Q: The starting design is an antibody Fv against methylenetetrahydrofolate reductase from Alicyclobacillus herbarius.

The target sequence is: MLHFDKAIDRLRRKLDAGADFVMTQPMFDSRMFERIARATEAFGVPVSVGVMPLTSARNAQFLHNDVPGIRIPEHVQERMNAAPPEAAADDEGLRIAEALTAEALLHFNGIYLITPFLRYELTIQLTEFIRAAEGARRRA

The starting design is: VH: QVQLVESGGGLVKPGGSLRLSCAASGFIFLLYEMTWIRQAPGQGLEWVSYISGLSSKIYYADSVKGRFTISRDNAKNSLFLQMNSLRVEDTAVYYCARLDIFYSLDVWGQGTTVTVSS VL: DIQMTQSPSSLSASVGDRVTITCRASQSFSSYLNWYQQKPGKAPKLLIYAAKSLQSGVPSRFSGSGSGTDFTLTISSLQPEDFATYYCQQEGSYARLTFGQGTRLEIK

Predicted complex (target, then binder):
């Protein structure tokens, strides 16, 4: 709770310094989307949610344990741990990122992609999904 | 309101074909992975097939592989199951269901009945 | 693939009873276990997702617990509308979904 309030205060301070929009850190917990959208509603500027595909169970553990401000929910970590050892870990990371995109579009106007270094196919697939999703939302 | 509605069930002889449809409304259809689940009379739930949002991944239960084809038309908010070479053991209520990030089926249709009988 | 075994396969209970249904997975796949309620002639309805999270609109007398391979659905005080068949479910490899065989809960 306290770190959530501090994160919102930091975003507000960026607005006070003249920012025309705000971007979150990469989000991995869809349950937080409504809270962040509600807390930033009065800001009057666009809020974009970062979506980052996970590439492996080790990558998820690293982000969760070692990168300040990033929390990987238990169920997401468990999905990555359960993925078969071949290229299916990339596929599972992509499925999670697509699901997070779908949920984020219920709450936010903007999504920005955070790409893993040197992961061309994953980046292309997620970009195609995001473009299709935003196009479908505009027509809806 | 989020809704799924199946259609296309009926009575068919063994070796015949049917095409099931599932109409989606109240949500952005292409964002969601979709499944077909079936339930034979008096029996439990059985997963039949899965399709990703852009149809890039498709999987089937071993019992239907080679005979059934899942597809979707995202412009029409529709999911389909083409069932060929039908067998008596394919007799069931067929449900379409939406899959979420928790691997849960959070929205179900009411089902359509397929009866395969001589 | 994962095999899911529910216990018991059927159960008789009275209104007001505490009811416990268990689900055992053949492998530890995580806390990705979901519970469904199905009444005769109706589609299943999601009750619990991710082992212990209550779906919106589901009464608080329903709860889920467990991890690893052993999971439990509990109804703290059985109501008349709770007489139904209950299924657990997980996803295995390659987006395959696996259901338990079901537990039929009947009025005593």
């Amino acid at each position: 709770m306290l770190h959530f309030d501090k994160a919102i205060d930091r975003l507000r301070r960026k607005l006070d310094a003249g920012a025309d929009f705000v971007m979150t850190q990469p989000m991995f917990d869809s349950r937080m989307f409504e809270r962040i959208a509600r807390a930033t509603e009065a800001f009057g500027v666009p809020v974009s949610v970062g979506v980052m595909p996970l590439t492996s169970a080790r990558n998820a553990q690293f982000l969760h344990n070692d990168v300040p401000g990033i929390r990987i929910p238990e169920h997401v970590q468990e999905r990555m741990n359960a993925a078969p050892p071949e290229a299916a870990a990339d596929d599972e990371g992509l499925r999670i990122a697509e699901a997070l995109t779908a949920e984020a579009l219920l709450h936010f106007n903007g999504i920005y992609l955070i790409t893993p270094f040197l992961r061309y196919e994953l980046t292309i697939q997620l970009t195609e999904f995001i473009r299709a999703a935003e196009g479908a939302r505009r027509r809806a | 309101q989020v809704q799924l509605v199946e259609s296309g069930g009926g009575l068919v002889k063994p070796g015949g074909s049917l095409r099931l449809s599932c109409a989606a409304s109240g949500f952005i259809f292409l964002l969601y992975e979709m499944t077909w689940i079936r339930q034979a009379p008096g029996q439990g739930l059985e997963w039949v097939s899965y399709i990703s949002g852009l149809s890039s991944k498709i999987y089937y239960a071993d019992s239907v592989k080679g005979r059934f084809t899942i597809s979707r038309d995202n412009a029409k908010n529709s999911l389909f199951l083409q069932m060929n070479s039908l067998r008596v053991e394919d007799t069931a209520v067929y449900y379409c269901a939406r899959l979420d990030i928790f691997y849960s089926l959070d929205v179900w249709g009411q089902g359509t009945t397929v009866t395969v009988s001589s | 693939d994962i095999q899911m075994t529910q216990s018991p396969s059927s159960l008789s209970a009275s209104v007001g009873d505490r009811v416990t249904i268990t689900c055992r997975a053949s492998q530890s796949f995580s806390s990705y276990l979901n519970w469904y309620q199905q009444k005769p002639g109706k589609a299943p309805k999601l009750l619990i997702y991710a082992a212990k999270s209550l779906q919106s609109g589901v009464p608080s007398r329903f709860s889920g617990s467990g991890s690893g391979t052993d999971f439990t659905l509990t109804i703290s005080s059985l109501q008349p509308e709770d007489f139904a068949t209950y299924y657990c479910q997980q996803e295995g490899s390659y987006a395959r979904l696996t259901f338990g065989q079901g537990t039929r809960l009947e009025i005593k």

How does it sit on the target?

A: Every structure and binding outcome here is a computational prediction, and none comes from an assay. Numbering runs sequentially along each chain, without an antibody numbering scheme.

The Fv lies across a mostly helical surface. Heavy-chain I28, L30, L31 and L54 cover a largely nonpolar patch around target F129, A133 and A136. Heavy-chain I101 rests against target A99 and L100. Heavy-chain E33 and light-chain E91 form salt bridges with target R95, while light-chain CDR1 meets target H75, E78 and A82. Each trial modifies the incumbent, the best design so far.

Q: What would you expect heavy-chain L99R + light-chain F29L to do to binding?

A: Probably weaken it greatly. In the incumbent, heavy-chain L99 grazes target R95 and light-chain F29 rests on target A82. The variant has no reliable placement, so its contacts are unknown. An arginine near target R95 may be repelled, but neither substitution is isolated.

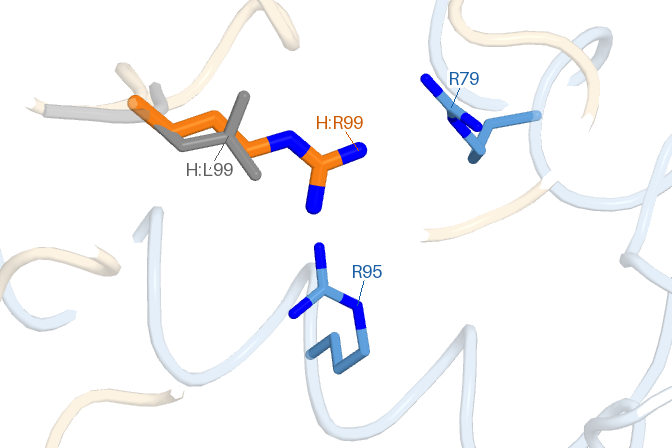
Heavy-chain L99R near target R79 and R95, with the old side chain gray, the new one orange and target residues blue. In every panel, a dashed line is a polar contact in that particular model; some don't hold up in repeat predictions, and the text doesn't count them.

Q: Would heavy-chain Y50K + light-chain S30N be expected to raise or lower binding?

A: Lower it, most likely. Heavy-chain Y50 and light-chain S30 only brush target R95 and E78, respectively, and the variant cannot be placed with confidence. Positive charge near target R95 is again a possible cause.

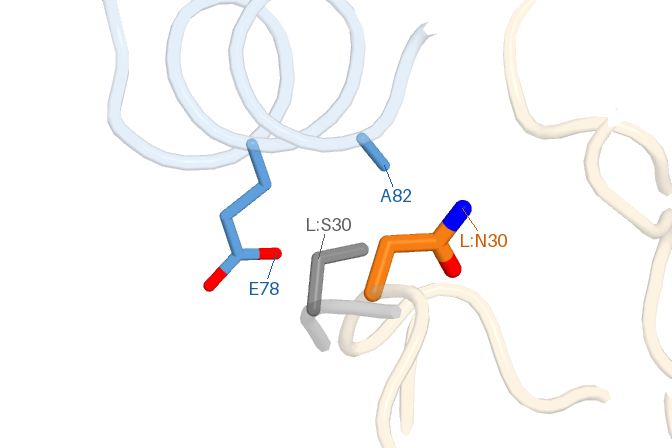
Light-chain S30N with target E78 and A82.

Q: If heavy-chain Y32M + I101V were the only difference from the incumbent, would predicted binding stay the same?

A: No, it is expected to fall sharply, leaving no dependable binding mode. Heavy-chain Y32 has only a glancing contact with target L106, whereas heavy-chain I101 fits against target A99 and L100 and makes a backbone hydrogen bond to target R79. Valine may underfill that space, though either substitution could be responsible.

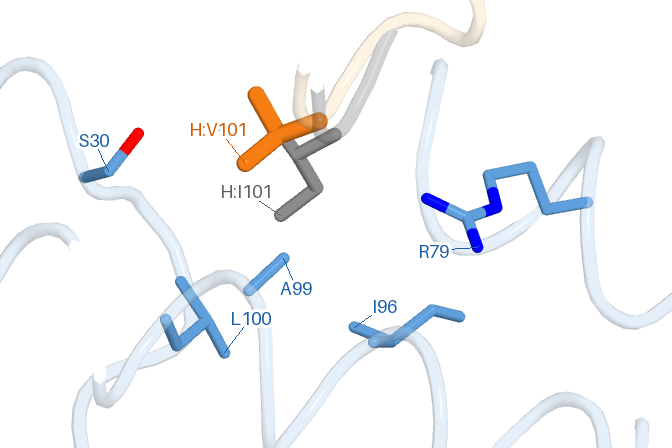
Heavy-chain I101V with target R79, A99 and L100.

Q: Is it true that light-chain F29I would leave modelled binding unaffected?

A: No, predicted binding drops steeply. The phenylalanine lies against target A82, and with isoleucine the placement becomes uncertain. That small contact does not explain so large a loss. Perhaps the loop accommodates a beta-branched side chain poorly.

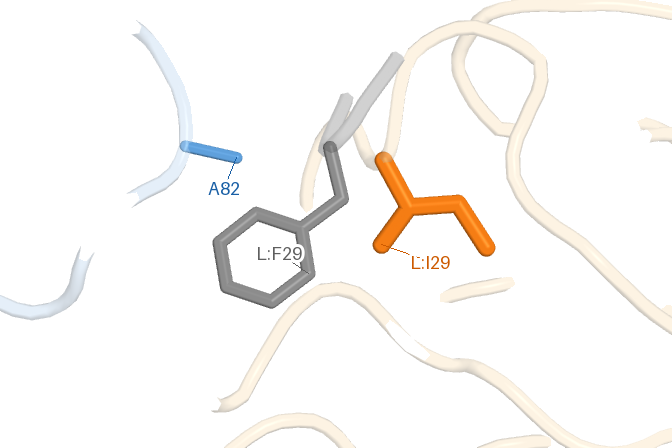
Light-chain F29I beside target A82.

Q: What's the binding outcome of heavy-chain Y103R + light-chain A95P?

A: A large predicted reduction. Heavy-chain Y103 hydrogen-bonds to target R79 and E92 and lies against target R79 and R95, while light-chain A95 skims target R95. No trustworthy arrangement emerges for the variant. Arginine between two target arginines could be repelled, and proline could distort light-chain CDR3.

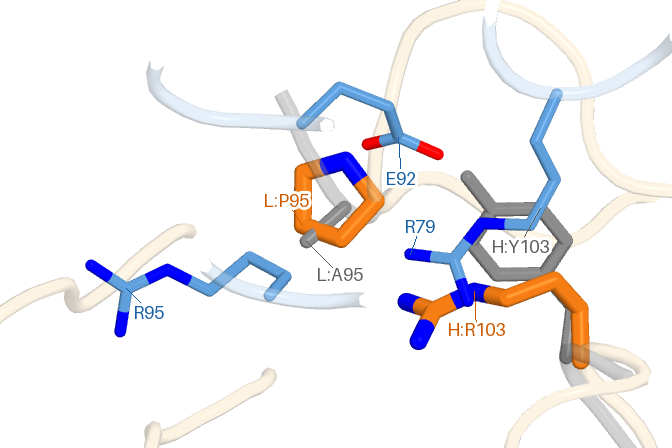
Heavy-chain Y103R + light-chain A95P with target R79, E92 and R95.

Q: What effect, if any, would you expect from heavy-chain I28Q + L30W?

A: Much weaker binding is predicted. Heavy-chain I28 covers target A136 and R137, and heavy-chain L30 covers target A132, A133 and A136. The new contacts cannot be read reliably. This alanine-rich face may suit aliphatic side chains better than polar glutamine or bulky tryptophan.

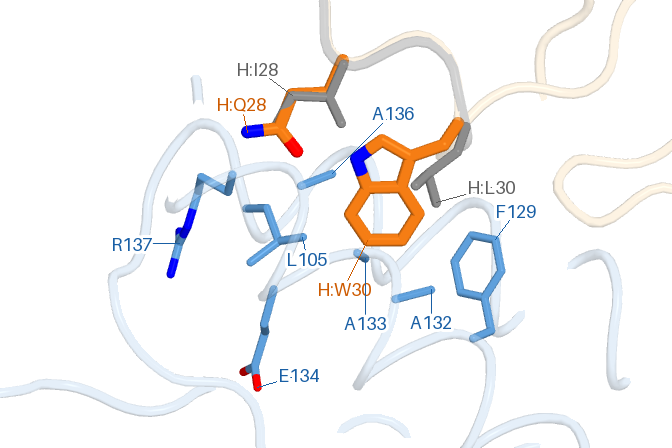
Heavy-chain I28Q + L30W, overlaid on the earlier design's pose, with target A132, A133, A136 and R137.

Q: Relative to the incumbent, would heavy-chain Y103L be predicted to raise or lower binding?

A: Raise it, most likely, and this variant becomes the incumbent. Leucine keeps the packing against target R79 but gives up the hydrogen bonds to target R79 and E92 and the contact with target R95. The contacts alone do not explain the gain. A smaller, uncharged side chain may simply fit more easily among these charged residues.

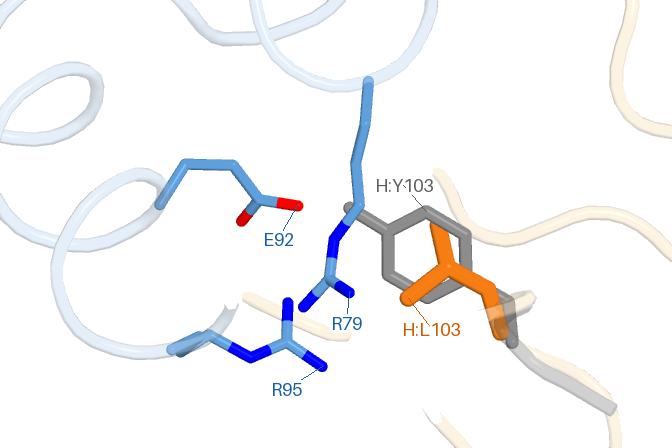
Heavy-chain Y103L with target R79, E92 and R95.

Q: With only heavy-chain Y59H + light-chain S31M added, would predicted binding remain the same?

A: Yes, it is expected to stay about level, so the incumbent stands. Heavy-chain position 59 has no consistent target contact either way. Light-chain M31 trades a backbone hydrogen bond to target E78 for packing against it, and light-chain Y32 loses its contact with target R79.

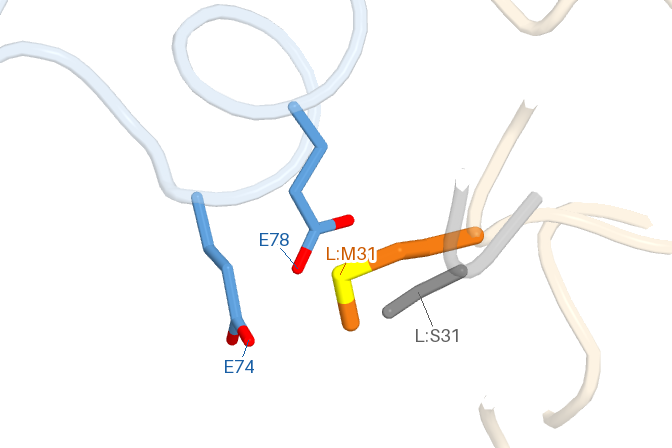
Light-chain S31M with target E74 and E78.

Q: Would heavy-chain S56R + light-chain S93Y be expected to leave binding unaffected?

A: No, predicted binding rises, and both are carried forward. Heavy-chain S56 has no lasting contact, but arginine forms salt bridges with target E98 and E128, and both hydrogen-bonds to and leans on target Q125. Light-chain Y93 extends the serine's contact with target P84 to A83, and light-chain Y94 gains a hydrogen bond to target E86. A long cation reaching an acidic patch is a plausible benefit, though the trial cannot divide the credit.

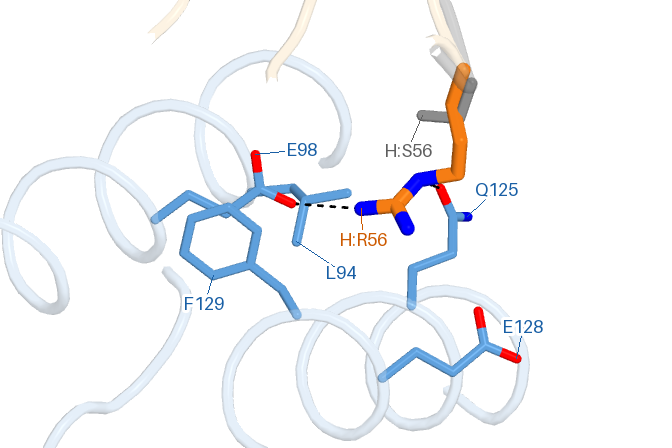
Heavy-chain S56R with target E98, Q125 and E128.

Q: What's the outcome of light-chain F29R?

A: No meaningful shift in predicted binding, so the incumbent stays. Arginine rests on target A82 as phenylalanine does, so a ring seems unnecessary there. Heavy-chain E33 gains packing with target R95, and light-chain S30 with target E78, while light-chain Y94 loses its hydrogen bond to target E86.

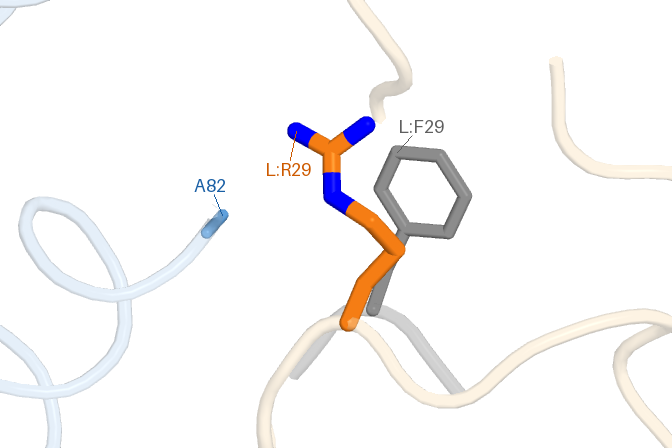
Light-chain F29R beside target A82.

Q: What would you expect heavy-chain L99V + light-chain Y93F to do?

A: Probably nothing much, and neither is kept. Heavy-chain V99 loses a marginal contact with target R95. Light-chain F93 holds target P84 but lets go of A83, and the bond from light-chain Y94 to target E86 disappears. Those contacts appear dispensable.

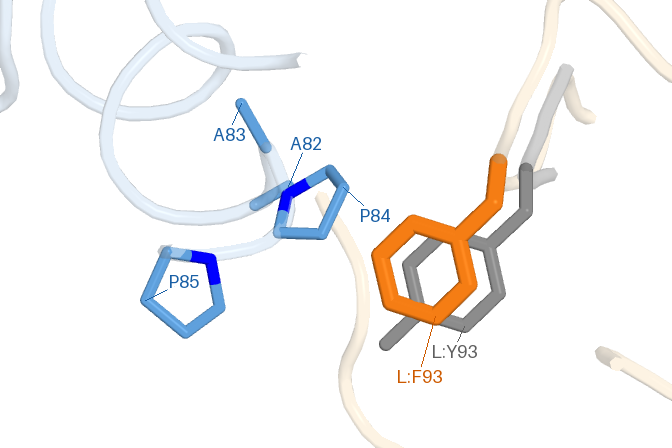
Light-chain Y93F with target A83 and P84.

Q: Would heavy-chain Y32M + L54S push predicted binding up or down?

A: Far down, most likely, with no convincing fit to the target. Heavy-chain Y32 lightly touches target A102, E103 and L106, and heavy-chain L54 sits against target F129. Serine would offer that ring little hydrophobic cover. However, heavy-chain Y32M also features in an earlier large loss, so it may contribute.

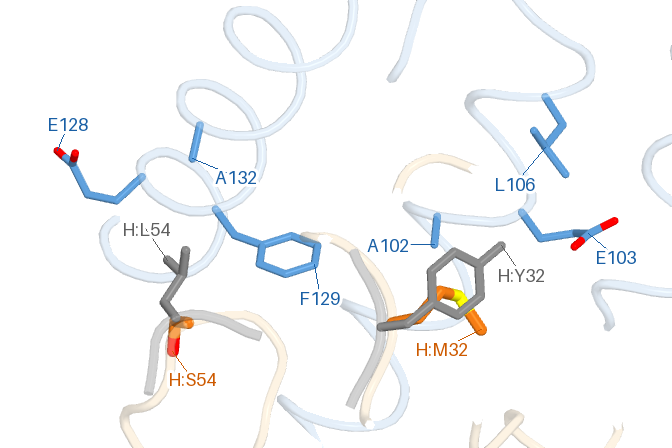
Heavy-chain Y32M + L54S with target A102, E103, L106 and F129.

Q: If heavy-chain Y32D + R56T were the only change, would modelled binding hold level?

A: No, it is predicted to decrease greatly. Neither new residue keeps a steady hold on the target. Threonine forfeits the salt bridges to target E98 and E128 and the contacts with Q125, while aspartate puts negative charge near target E103. Either could matter.

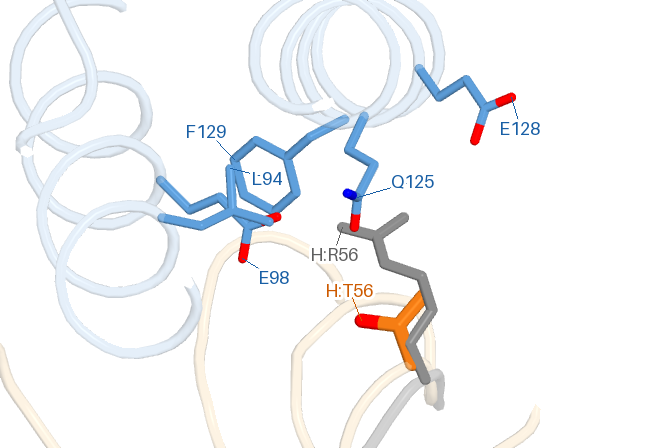
Heavy-chain R56T with target E98, Q125 and E128.

Q: Is computed binding unaffected by light-chain S31T + E91I?

A: Yes, essentially, in the prediction, and the incumbent remains. Threonine keeps the hydrogen bonds to target E78 and adds packing, and light-chain S30 gains a bond to the same residue. Isoleucine loses the salt bridge with target R95 but also removes a like charge near target E92. These effects may cancel.

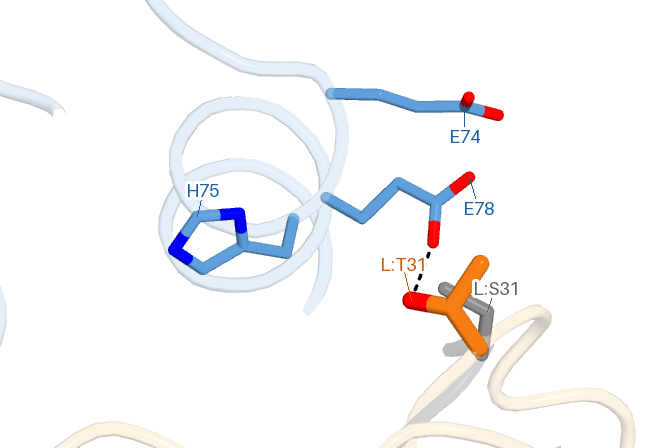
Light-chain S31T with target E74, H75 and E78.

Q: What's the binding outcome of heavy-chain L31V + light-chain F29R?

A: A predicted improvement, and the pair joins the incumbent. Heavy-chain V31 stays against target A102, F129 and A133 but no longer reaches L105. Light-chain R29 retains the packing with target A82 and adds a hydrogen bond to its backbone. Since light-chain F29R alone is neutral on the same incumbent, valine seems to matter, either through an easier fit or in concert with the arginine.

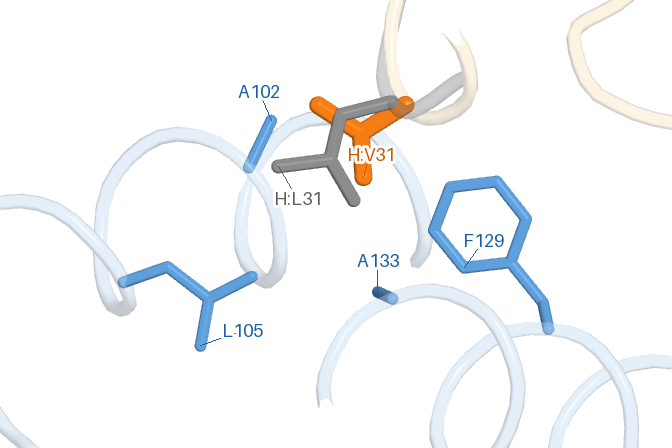
Heavy-chain L31V with target A102, L105, F129 and A133.

Q: What would you expect from heavy-chain E33F + I101T?

A: Far weaker binding is predicted, and the Fv's position becomes uncertain. Phenylalanine cannot replace the salt bridge from heavy-chain E33 to target R95. Threonine brings a hydroxyl where heavy-chain I101 meets nonpolar target A99 and L100. Both are plausible causes.

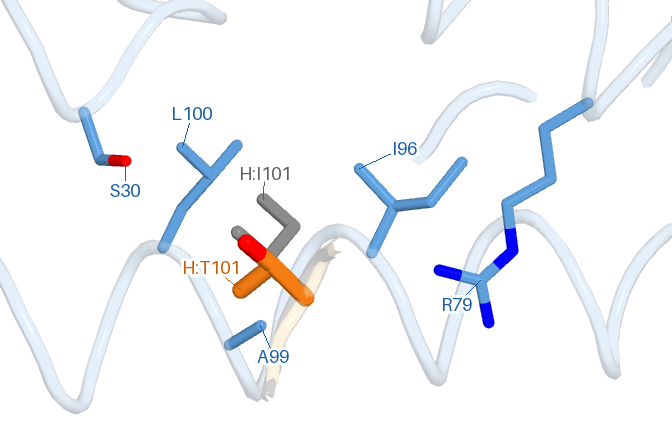
Heavy-chain I101T with target R79, A99 and L100.

Q: Would heavy-chain D100N + light-chain Y32L be expected to raise or lower binding?

A: Raise it, most likely, so both are kept. Heavy-chain D100 has no stable target contact, and asparagine just reaches target R79. Light-chain L32 still lies against target H75 and R79, without tyrosine's hydrogen bond to the H75 backbone, and light-chain S31 loses a hydrogen bond to target E78. These contacts do not account for the gain, and neither substitution is tested alone.

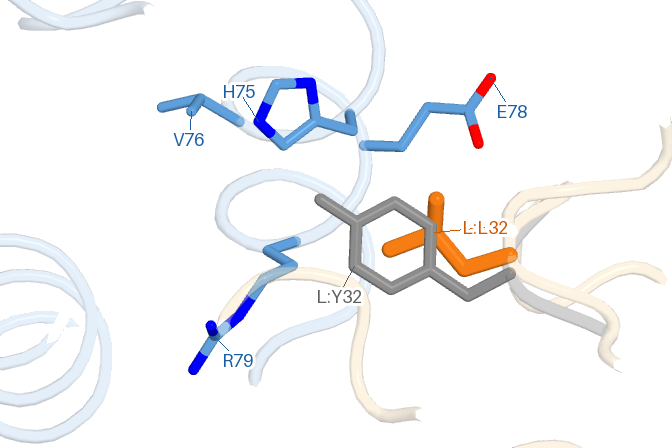
Light-chain Y32L with target H75, E78 and R79.

Q: Which design comes out best overall?

A: The one carrying heavy-chain L31V + S56R + D100N + Y103L and light-chain F29R + Y32L + S93Y. It is predicted to bind far better than the start, with a confidently modelled interface.

Its sequence is: VH: QVQLVESGGGLVKPGGSLRLSCAASGFIFLVYEMTWIRQAPGQGLEWVSYISGLSRKIYYADSVKGRFTISRDNAKNSLFLQMNSLRVEDTAVYYCARLNIFLSLDVWGQGTTVTVSS VL: DIQMTQSPSSLSASVGDRVTITCRASQSRSSLLNWYQQKPGKAPKLLIYAAKSLQSGVPSRFSGSGSGTDFTLTISSLQPEDFATYYCQQEGYYARLTFGQGTRLEIK

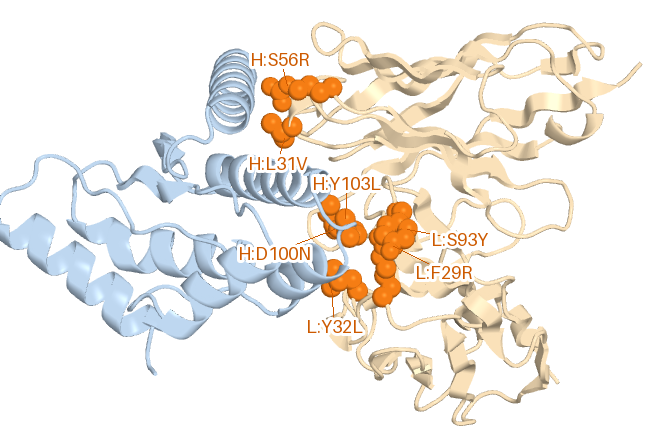
The whole final complex, with the target pale blue, the binder pale orange and side chains that differ from the start as orange spheres.

Q: What does this target want from a binder?

A: The predictions favor aliphatic side chains on its nonpolar helical faces. Heavy-chain I28, L30, V31 and L54 cover the patch around target A102, F129, A133 and A136, and heavy-chain I101 covers target A99 and L100. Beside target R79, they favor leucine over tyrosine at heavy-chain 103, and possibly at light-chain 32, even at the cost of hydrogen bonds.

They also favor complementary charges: heavy-chain R56 at target E98 and E128, heavy-chain E33 at target R95, and the unvaried heavy-chain K57 at target D91. Light-chain E91, which also lies near target E92, appears replaceable. Arginine or phenylalanine suits light-chain 29 against target A82, and tyrosine or phenylalanine suits light-chain 93 against target P84.

The predictions disfavor isoleucine at light-chain 29. The other warnings come from paired substitutions and are less certain: avoid new positive charge near target R79 and R95, polar or oversized residues on the nonpolar patch, a smaller residue at heavy-chain 101, and replacement of heavy-chain Y32, despite its slight contacts.